# Designing a minibinder for mitochondrial GTP:AMP phosphotransferase

How can a small protein grip a surface made for phosphates? The site on this mitochondrial GTP:AMP phosphotransferase, from Protostomia, mixes arginines and glycine-rich loops with nonpolar patches. A binder must replace the water around polar groups with suitable partners while covering the greasy surfaces nearby. All structures and binding outcomes here are computed rather than measured.

Target sequence: MLPKKLIRAVILGPPASGKGTISNRISKQFNLKHLSAGDLLRSQIALETSAGMQAQKYIEKGNLVPDIVVVELISNELKELEKNGWVLDGYPRTIVQAKDLVKNYKIDAAICLDVPDDEIISRISGRWLHMPSGRVYNTEWNPPLIHGFDDPTGEPLIQRPDDHPGVIKRRLENYHRNMESILRMFYEEGILYKFRGRETNALWPLIKDQFNNIIKND

Starting binder, 91 residues in three helices: MSKEEVFEMLEEVFDQFFELLDDYFEDNEEEDEEEKAKKLKENFEMFYKVLEGIYIKLKESGNFAGAKVVEEMMELIKYQLRLFDAFERLQ

Structure prediction before any mutation:
Amino acid sequence: MLPKKLIRAVILGPPASGKGTISNRISKQFNLKHLSAGDLLRSQIALETSAGMQAQKYIEKGNLVPDIVVVELISNELKELEKNGWVLDGYPRTIVQAKDLVKNYKIDAAICLDVPDDEIISRISGRWLHMPSGRVYNTEWNPPLIHGFDDPTGEPLIQRPDDHPGVIKRRLENYHRNMESILRMFYEEGILYKFRGRETNALWPLIKDQFNNIIKND
Amino acid sequence: MSKEEVFEMLEEVFDQFFELLDDYFEDNEEEDEEEKAKKLKENFEMFYKVLEGIYIKLKESGNFAGAKVVEEMMELIKYQLRLFDAFERLQ
């Protein structure tokens, strides 16, 4: 039998756009490793790699981690996956990161979730969490039975510190500013696929069909 | 210092970290609860470390009102992590 092709994709989109859900569906549907930039960062820190320890020092001082350190963190993890297909969400977030990624790997697709800002703000503003179980509630679409409390356990729900409306707006502005050049680069490479919509479940069939086309044409 | 002003300061540092760390919480309904809980715990542990760094930075700059707001966020996260540890022992 012919060897299975190693498909590599990145998922781009603003905060709360459904990148994780889409990445997980791609991973399951197409048998790819699902990689999150956050997981990779935490793994490097936990393993106490040189890059992980450097990143931790910046974090402990409340400082930004330089792009070169972030690139090294991601590269260290991706080197362990040379024989795998994967879908990566949360990276790249800068043009430096994007250029390094395409220089070192053949990227088959950049999937961009084009969710309107007002939908993002709505999603985050109503989001509440039960941390021990990972359950997520939304005050408008998936409210708990008793306001402020987790349905199975009765324990209090919380919001993340960064789910504050002022923070959300700033994050969206930064996303749009940083992504302009990245999206243009992927467009010029002929691998950018944008999907505009307000509902993840409406976008998924379109994304799935596009991914099938990419696999057929490889 | 208002909560809004503290959040603005948090954004200058968080933009990089929270954008890198954030996407588990939104729509990943297809992961099982154990995996979601593990990822959420690791995320909160990282949030705590980021807040700790900002707390120290605010104290060193003399912004004690801001440091107090951040400290309160840290205590909420610490409480949640203790609940996770208790929940895990019952499993």
């Amino acid at each position: 039998m012919l060897p299975k092709k190693l498909i590599r994709a990145v998922i781009l989109g603003p905060p709360a756009s459904g990148k994780g859900t889409i990445s997980n569906r791609i991973s399951k549907q197409f048998n790819l490793k699902h990689l999150s930039a956050g997981d990779l960062l935490r793994s490097q820190i936990a393993l106490e790699t040189s890059a992980g320890m450097q990143a931790q020092k910046y974090i402990e001082k409340g400082n930004l981690v330089p792009d070169i350190v972030v690139v090294e963190l991601i590269s260290n993890e991706l080197k362990e996956l040379e024989k795998n297909g994967w879908v990566l969400d949360g990276y790249p977030r800068t043009i430096v990161q994007a250029k390094d990624l395409v220089k070192n790997y053949k990227i088959d697709a950049a999937i961009c979730l084009d969710v309107p800002d007002d939908e993002i703000i709505s999603r985050i503003s109503g989001r509440w969490l039960h941390m021990p179980s990972g359950r997520v509630y939304n005050t408008e679409w998936n409210p708990p039975l008793i306001h402020g409390f987790d349905d199975p356990t009765g324990e209090p729900l919380i919001q993340r510190p960064d789910d504050h409306p002022g923070v959300i707006k700033r994050r969206l502005e930064n996303y749009h500013r940083n992504m302009e050049s990245i999206l243009r680069m992927f467009y010029e490479e002929g691998i950018l696929y944008k999907f505009r919509g307000r509902e993840t479940n409406a976008l998924w069939p379109l994304i799935k069909d596009q991914f099938n086309n990419i696999i057929k044409n490889d | 210092m208002s909560k809004e002003e503290v959040f603005e300061m948090l954004e200058e540092v968080f933009d990089q970290f929270f954008e890198l760390l954030d996407d588990y919480f939104e729509d990943n309904e297809e992961e099982d609860e154990e995996e979601k809980a593990k990822k959420l715990k690791e995320n909160f542990e990282m949030f705590y470390k980021v807040l700790e760094g900002i707390y120290i930075k605010l104290k060193e700059s003399g912004n004690f009102a801001g440091a107090k707001v951040v400290e309160e966020m840290m205590e909420l996260i610490k409480y949640q992590l203790r609940l996770f540890d208790a929940f895990e022992r019952l499993q």

Each design is compared with its parent, the best design so far. Mutations are always in the binder and come in pairs, so their individual effects can only be inferred.

## Design 1: V13S and L83F

V13 in helix 1 grazes target G62, N63 and L64, while L83 in helix 3 brushes target P132 and E155. Predicted affinity is essentially unchanged, and the parent stays. S13 only skims target L64, and F83 rests on target P156. Both positions seem peripheral.

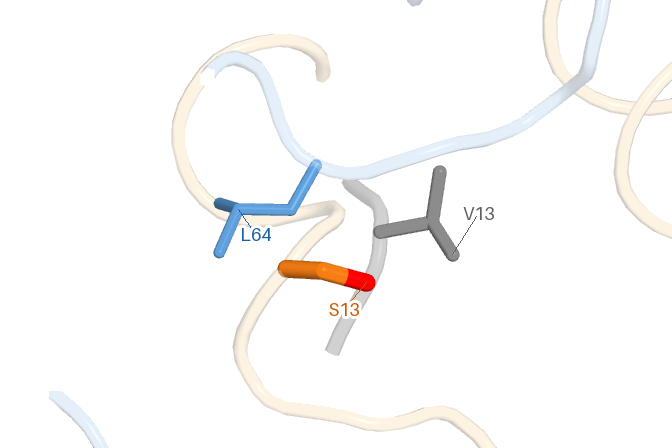
V13S beside target L64, with the old side chain gray, the new one orange and target residues blue. Throughout, dashed lines are the polar contacts of just the one model drawn; the discussion ignores those that don't recur across predictions.

## Design 2: E19D and F84M

E19 in helix 1 forms a salt bridge with target R93, and F84 in helix 3 covers target M131 and P132. Predicted binding is about the same, so neither mutation is kept. The model cannot place this binder reliably, which makes any lesson about either residue doubtful.

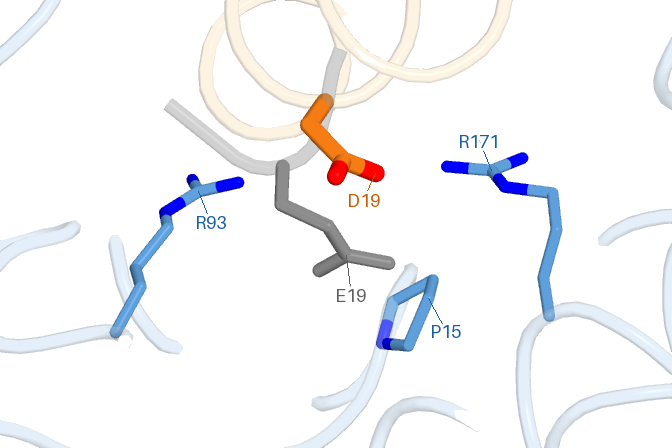
E19D with target P15, R93 and R171.

## Design 3: Y24F and E26D

Y24 in helix 1 has no consistent target contact. E26, in the following loop, touches target A16 and hydrogen-bonds to the backbone of target G18. The design is predicted to bind more tightly and becomes the parent.

F24 also lacks a consistent contact, but D26 hydrogen-bonds to the target backbone at A16, S17 and G18. Such loops cradle phosphate with backbone NH groups, and the shorter aspartate may position its charge better there.

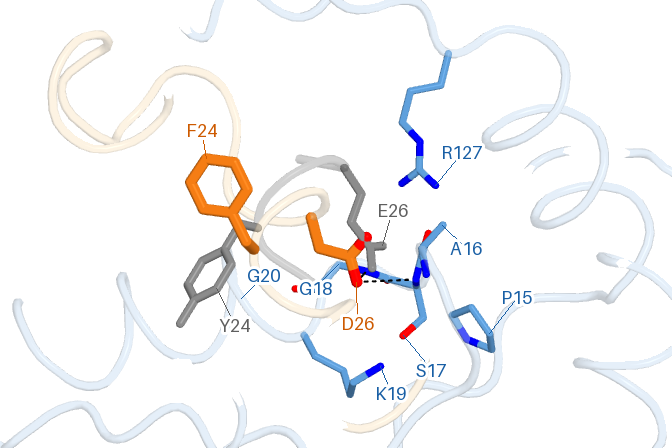
E26D and Y24F with target P15 through G20 and R127.

## Design 4: D22L and K49W

D22 in helix 1 forms salt bridges with target R160 and R171, while K49 in helix 2 grazes target Q56, I59 and E60. Predicted affinity decreases sharply, and the pair is discarded. No reliable pose emerges. Leucine cannot balance the arginines' charge, a plausible cause, though the bulky tryptophan may contribute.

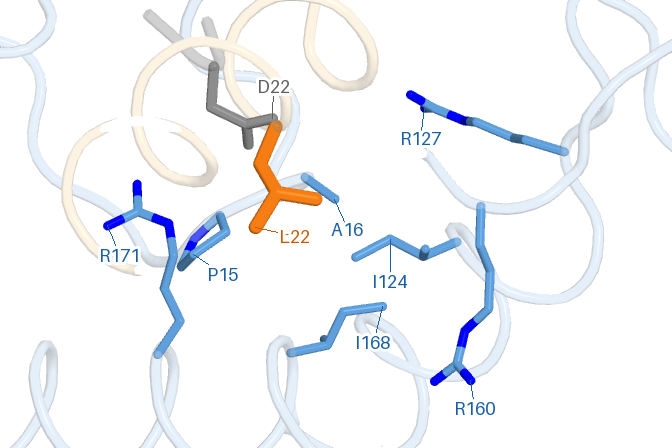
D22L among target residues including R127, R160 and R171.

## Design 5: L20M and V50Q

L20 in helix 1 lies against target A37 and L41, with a backbone hydrogen bond to target G38. V50 in helix 2 touches target I59. This is a much better predicted binder, and both mutations carry forward.

The binder shifts, leaving M20 without a consistent contact. Q50 lies along target I59 and G62 and hydrogen-bonds to the backbone of target N63, which valine's side chain cannot do. Binder D22 also gains a salt bridge with target R127, so the benefit may be spread across the new pose.

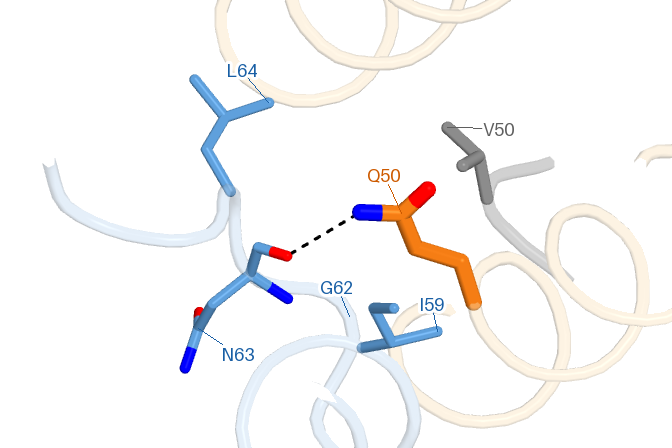
V50Q with target I59, G62, N63 and L64.

## Design 6: A37T and F44L

In helix 2, A37 sits against target S133 and F44 against target M131. The mutations are predicted to impair binding severely and are dropped. T37 hydrogen-bonds to the backbone of target P132, but L44 scarcely reaches target M131. Methionine packs well against aromatic rings, and losing that fit may outweigh the new bond.

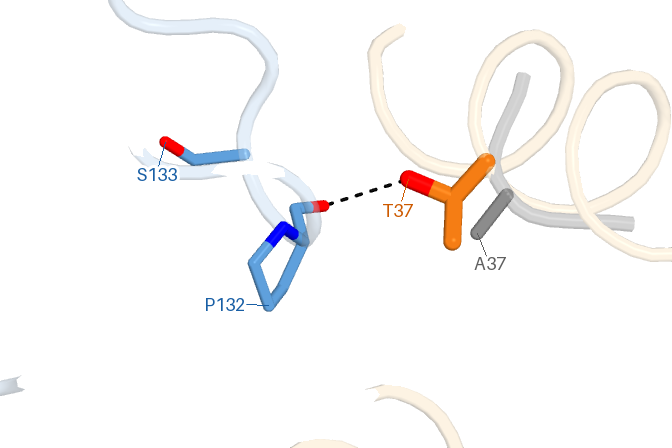
A37T beside target P132 and S133.

## Design 7: L21W and D27H

L21 in helix 1 rests on target R160, and loop residue D27 on target G20. The design is predicted to bind far more weakly, so the parent stands. W21 contacts target L129 and R160, but H27 has no consistent partner, the pose shifts, and binder D23 loses its salt bridges to target K19 and R93. Either a change of shape at 21 or lost charge at 27 could be responsible.

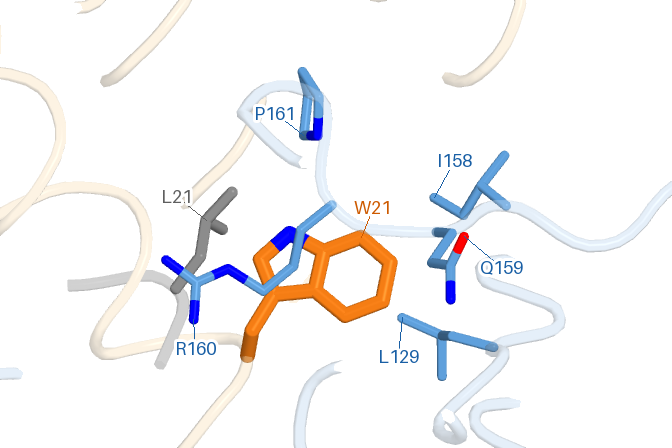
L21W with target L129 and I158 through P161.

## Design 8: A37L and F84E

A37 contacts target S133, and F84 covers target M131 and P132. The result is a much poorer predicted binder and is set aside. In a shifted pose, L37 merely brushes target P132 through G134, and E84 hardly touches target P132. A carboxylate is probably a poor substitute for a ring on this nonpolar patch.

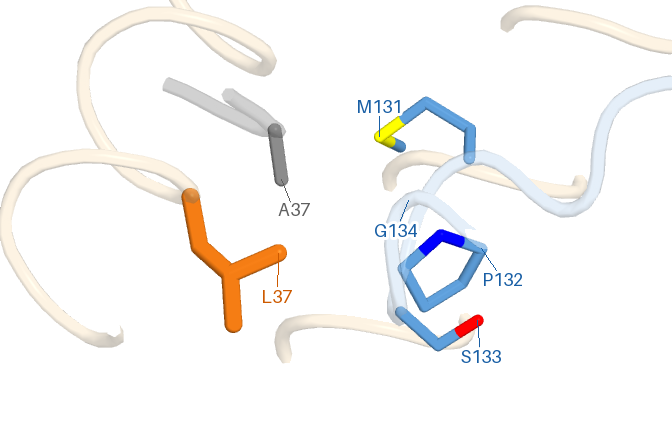
A37L with target M131 through G134.

## Design 9: E29S and Q50D

Loop residue E29 touches target T21 and forms a salt bridge with target R25. Q50 lies on target I59 and G62 and bonds to the backbone of target N63. Predicted affinity decreases steeply, and neither mutation survives. The pose is uncertain, but serine cannot make a salt bridge, and aspartate lacks glutamine's reach and donor group. Either loss could matter.

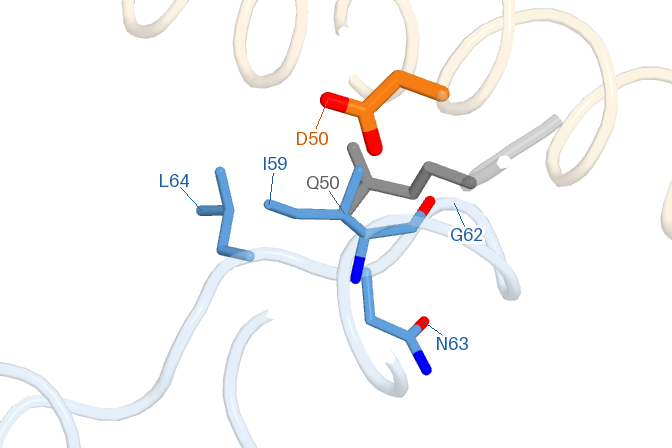
Q50D with target I59, G62, N63 and L64.

## Design 10: E12L and D23E

In helix 1, E12 touches target L64, and D23 forms salt bridges with target K19 and R93. The pair is predicted to improve binding, giving a new parent.

L12 keeps the contact with target L64, now matching one nonpolar side chain with another. The longer E23 changes partners, hydrogen-bonding to target S36 and the backbone of target G38. Both changes could help, as could binder F25 settling against target R127.

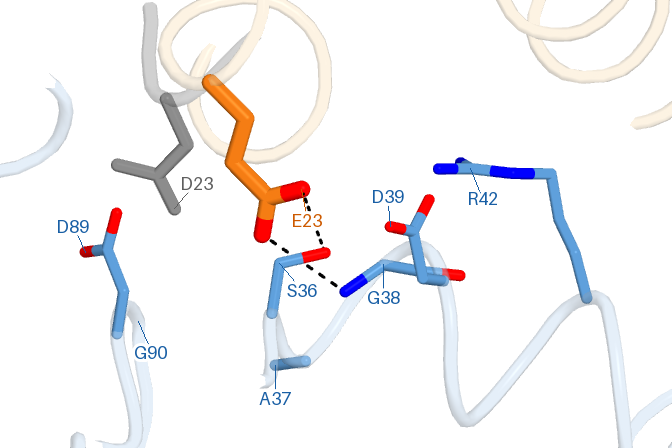
D23E with target S36 through D39, R42, D89 and G90.

## Design 11: E42M and N43Q

In helix 2, E42 lies against target R42, and N43 hydrogen-bonds to the same arginine. Predicted affinity increases, and both mutations are kept.

Q43 preserves the hydrogen bond, while M42 spans target R42 and I45. Binder F24 now also touches target R42, and binder M46 reaches target I45. Arginine has a nonpolar stem as well as a charged tip, and better packing around it may explain the gain.

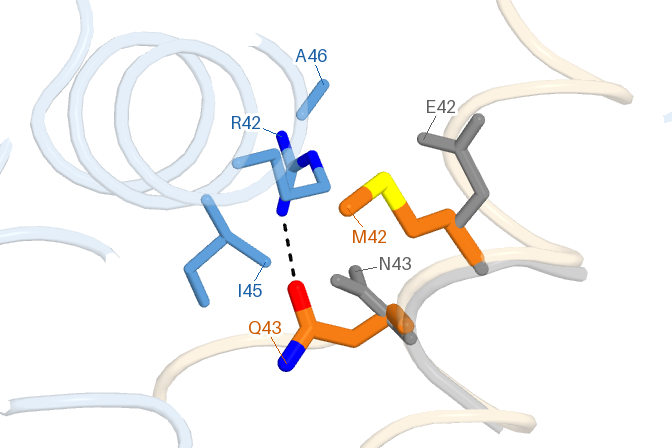
E42M and N43Q with target R42, I45 and A46.

## Design 12: L21Q and K36Y

L21 now only grazes target R160. K36 in helix 2 touches target G134 and hydrogen-bonds to its backbone. This design is predicted to bind much more weakly and is abandoned. Q21 brushes target R42, Y36 lies on target G134 and V136, and the pose moves. Both replacements of L21 accompany a shift, hinting that leucine helps seat the binder, though neither is tested alone.

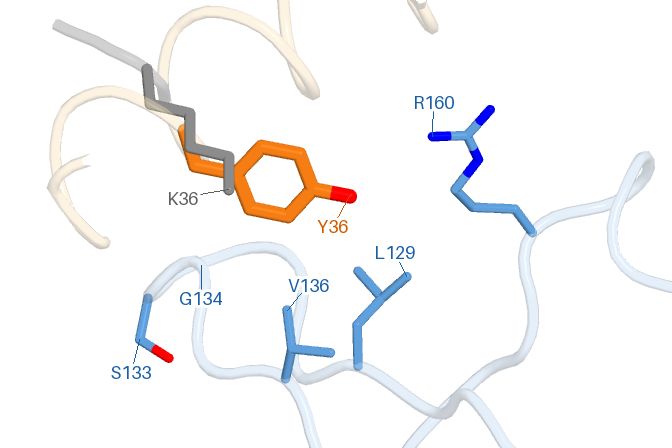
K36Y with target L129, S133, G134, V136 and R160.

## Design 13: K36Q and A37R

K36 bonds to the backbone of target G134, and A37 now skims target P132 and S133. Predicted binding hardly changes, so the parent remains. Q36 has no consistent contact, while R37 rests on target S133. The lysine's bond thus seems dispensable, and size alone at 37 is unlikely to explain designs 6 and 8.

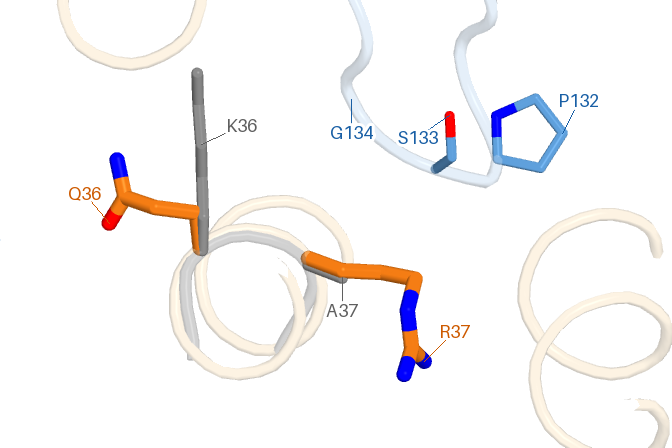
A37R and K36Q with target P132, S133 and G134.

## Design 14: F18H and E31L

F18 in helix 1 lies across target R160, P161 and D162, its backbone hydrogen-bonded to target R160. Loop residue E31 has no consistent partner. Predicted affinity stays about level, and the parent is retained. H18 touches and hydrogen-bonds to target R160 and D162, perhaps offsetting its lost packing on target P161. L31 also finds no partner.

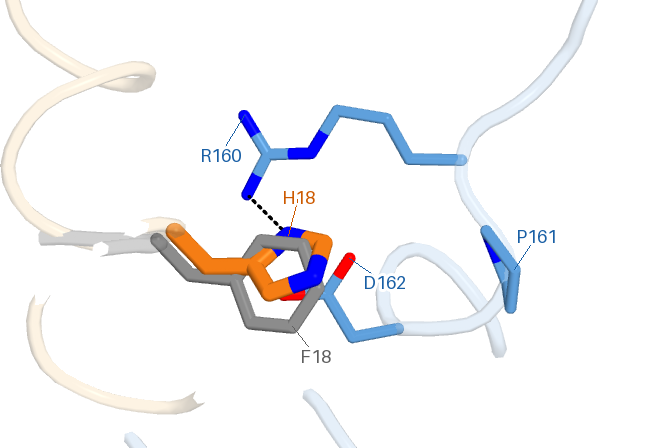
F18H with target R160, P161 and D162.

## Design 15: D15K and F18W

D15 in helix 1 forms a salt bridge with target R170, and F18 covers target R160 through D162. The design is predicted to bind about as tightly as its parent and is not adopted. W18 keeps the same contacts, while K15 only grazes target N174. Surprisingly, reversing this charge seems tolerated, perhaps because exposed salt bridges compete with water.

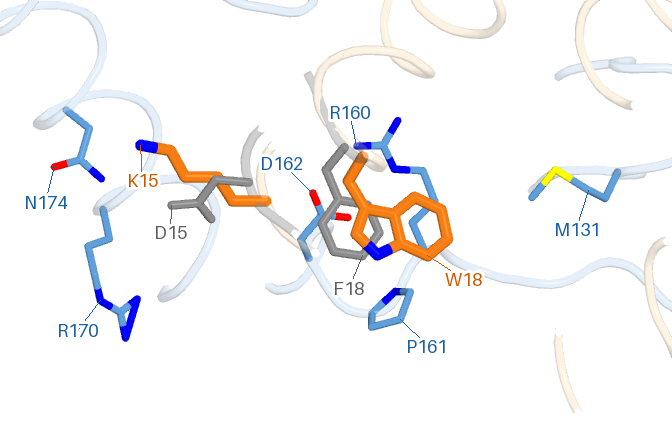
F18W and D15K with target M131, R160 through D162, R170 and N174.

## What the target wants from a binder

The best overall is design 11, which carries E12L, L20M, D23E, Y24F, E26D, E42M, N43Q and V50Q. It has a confidently modelled interface and is a far better predicted binder than the start.

Final sequence: MSKEEVFEMLELVFDQFFEMLDEFFDDNEEEDEEEKAKKLKMQFEMFYKQLEGIYIKLKESGNFAGAKVVEEMMELIKYQLRLFDAFERLQ

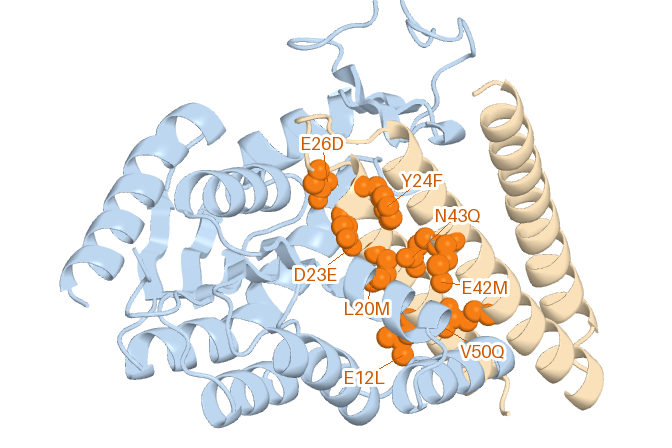
The final complex, with the target pale blue, the binder pale orange and side chains that differ from the start as orange spheres.

The predictions favor an acidic center on the binder: D22 between target R160 and R171, E23 at target S36, G38 and R42, D26 at the phosphate-binding loop and target R127, and E29 beside target R25.

Around it they favor nonpolar packing, with L12 on target L64, M42 on target R42 and I45, F25 against target R127 through V136, and F44 and F84 on target M131. Glutamines at binder positions 43 and 50 supply neutral hydrogen bonds to target R42 and N63. Position 18 accepts several aromatic rings, and the charge at 15 appears flexible.

With the caution that every mutation has a partner, the predictions argue against removing the acids at 22, 27 or 29, replacing L21, shrinking F44, or putting a carboxylate at 50 or 84.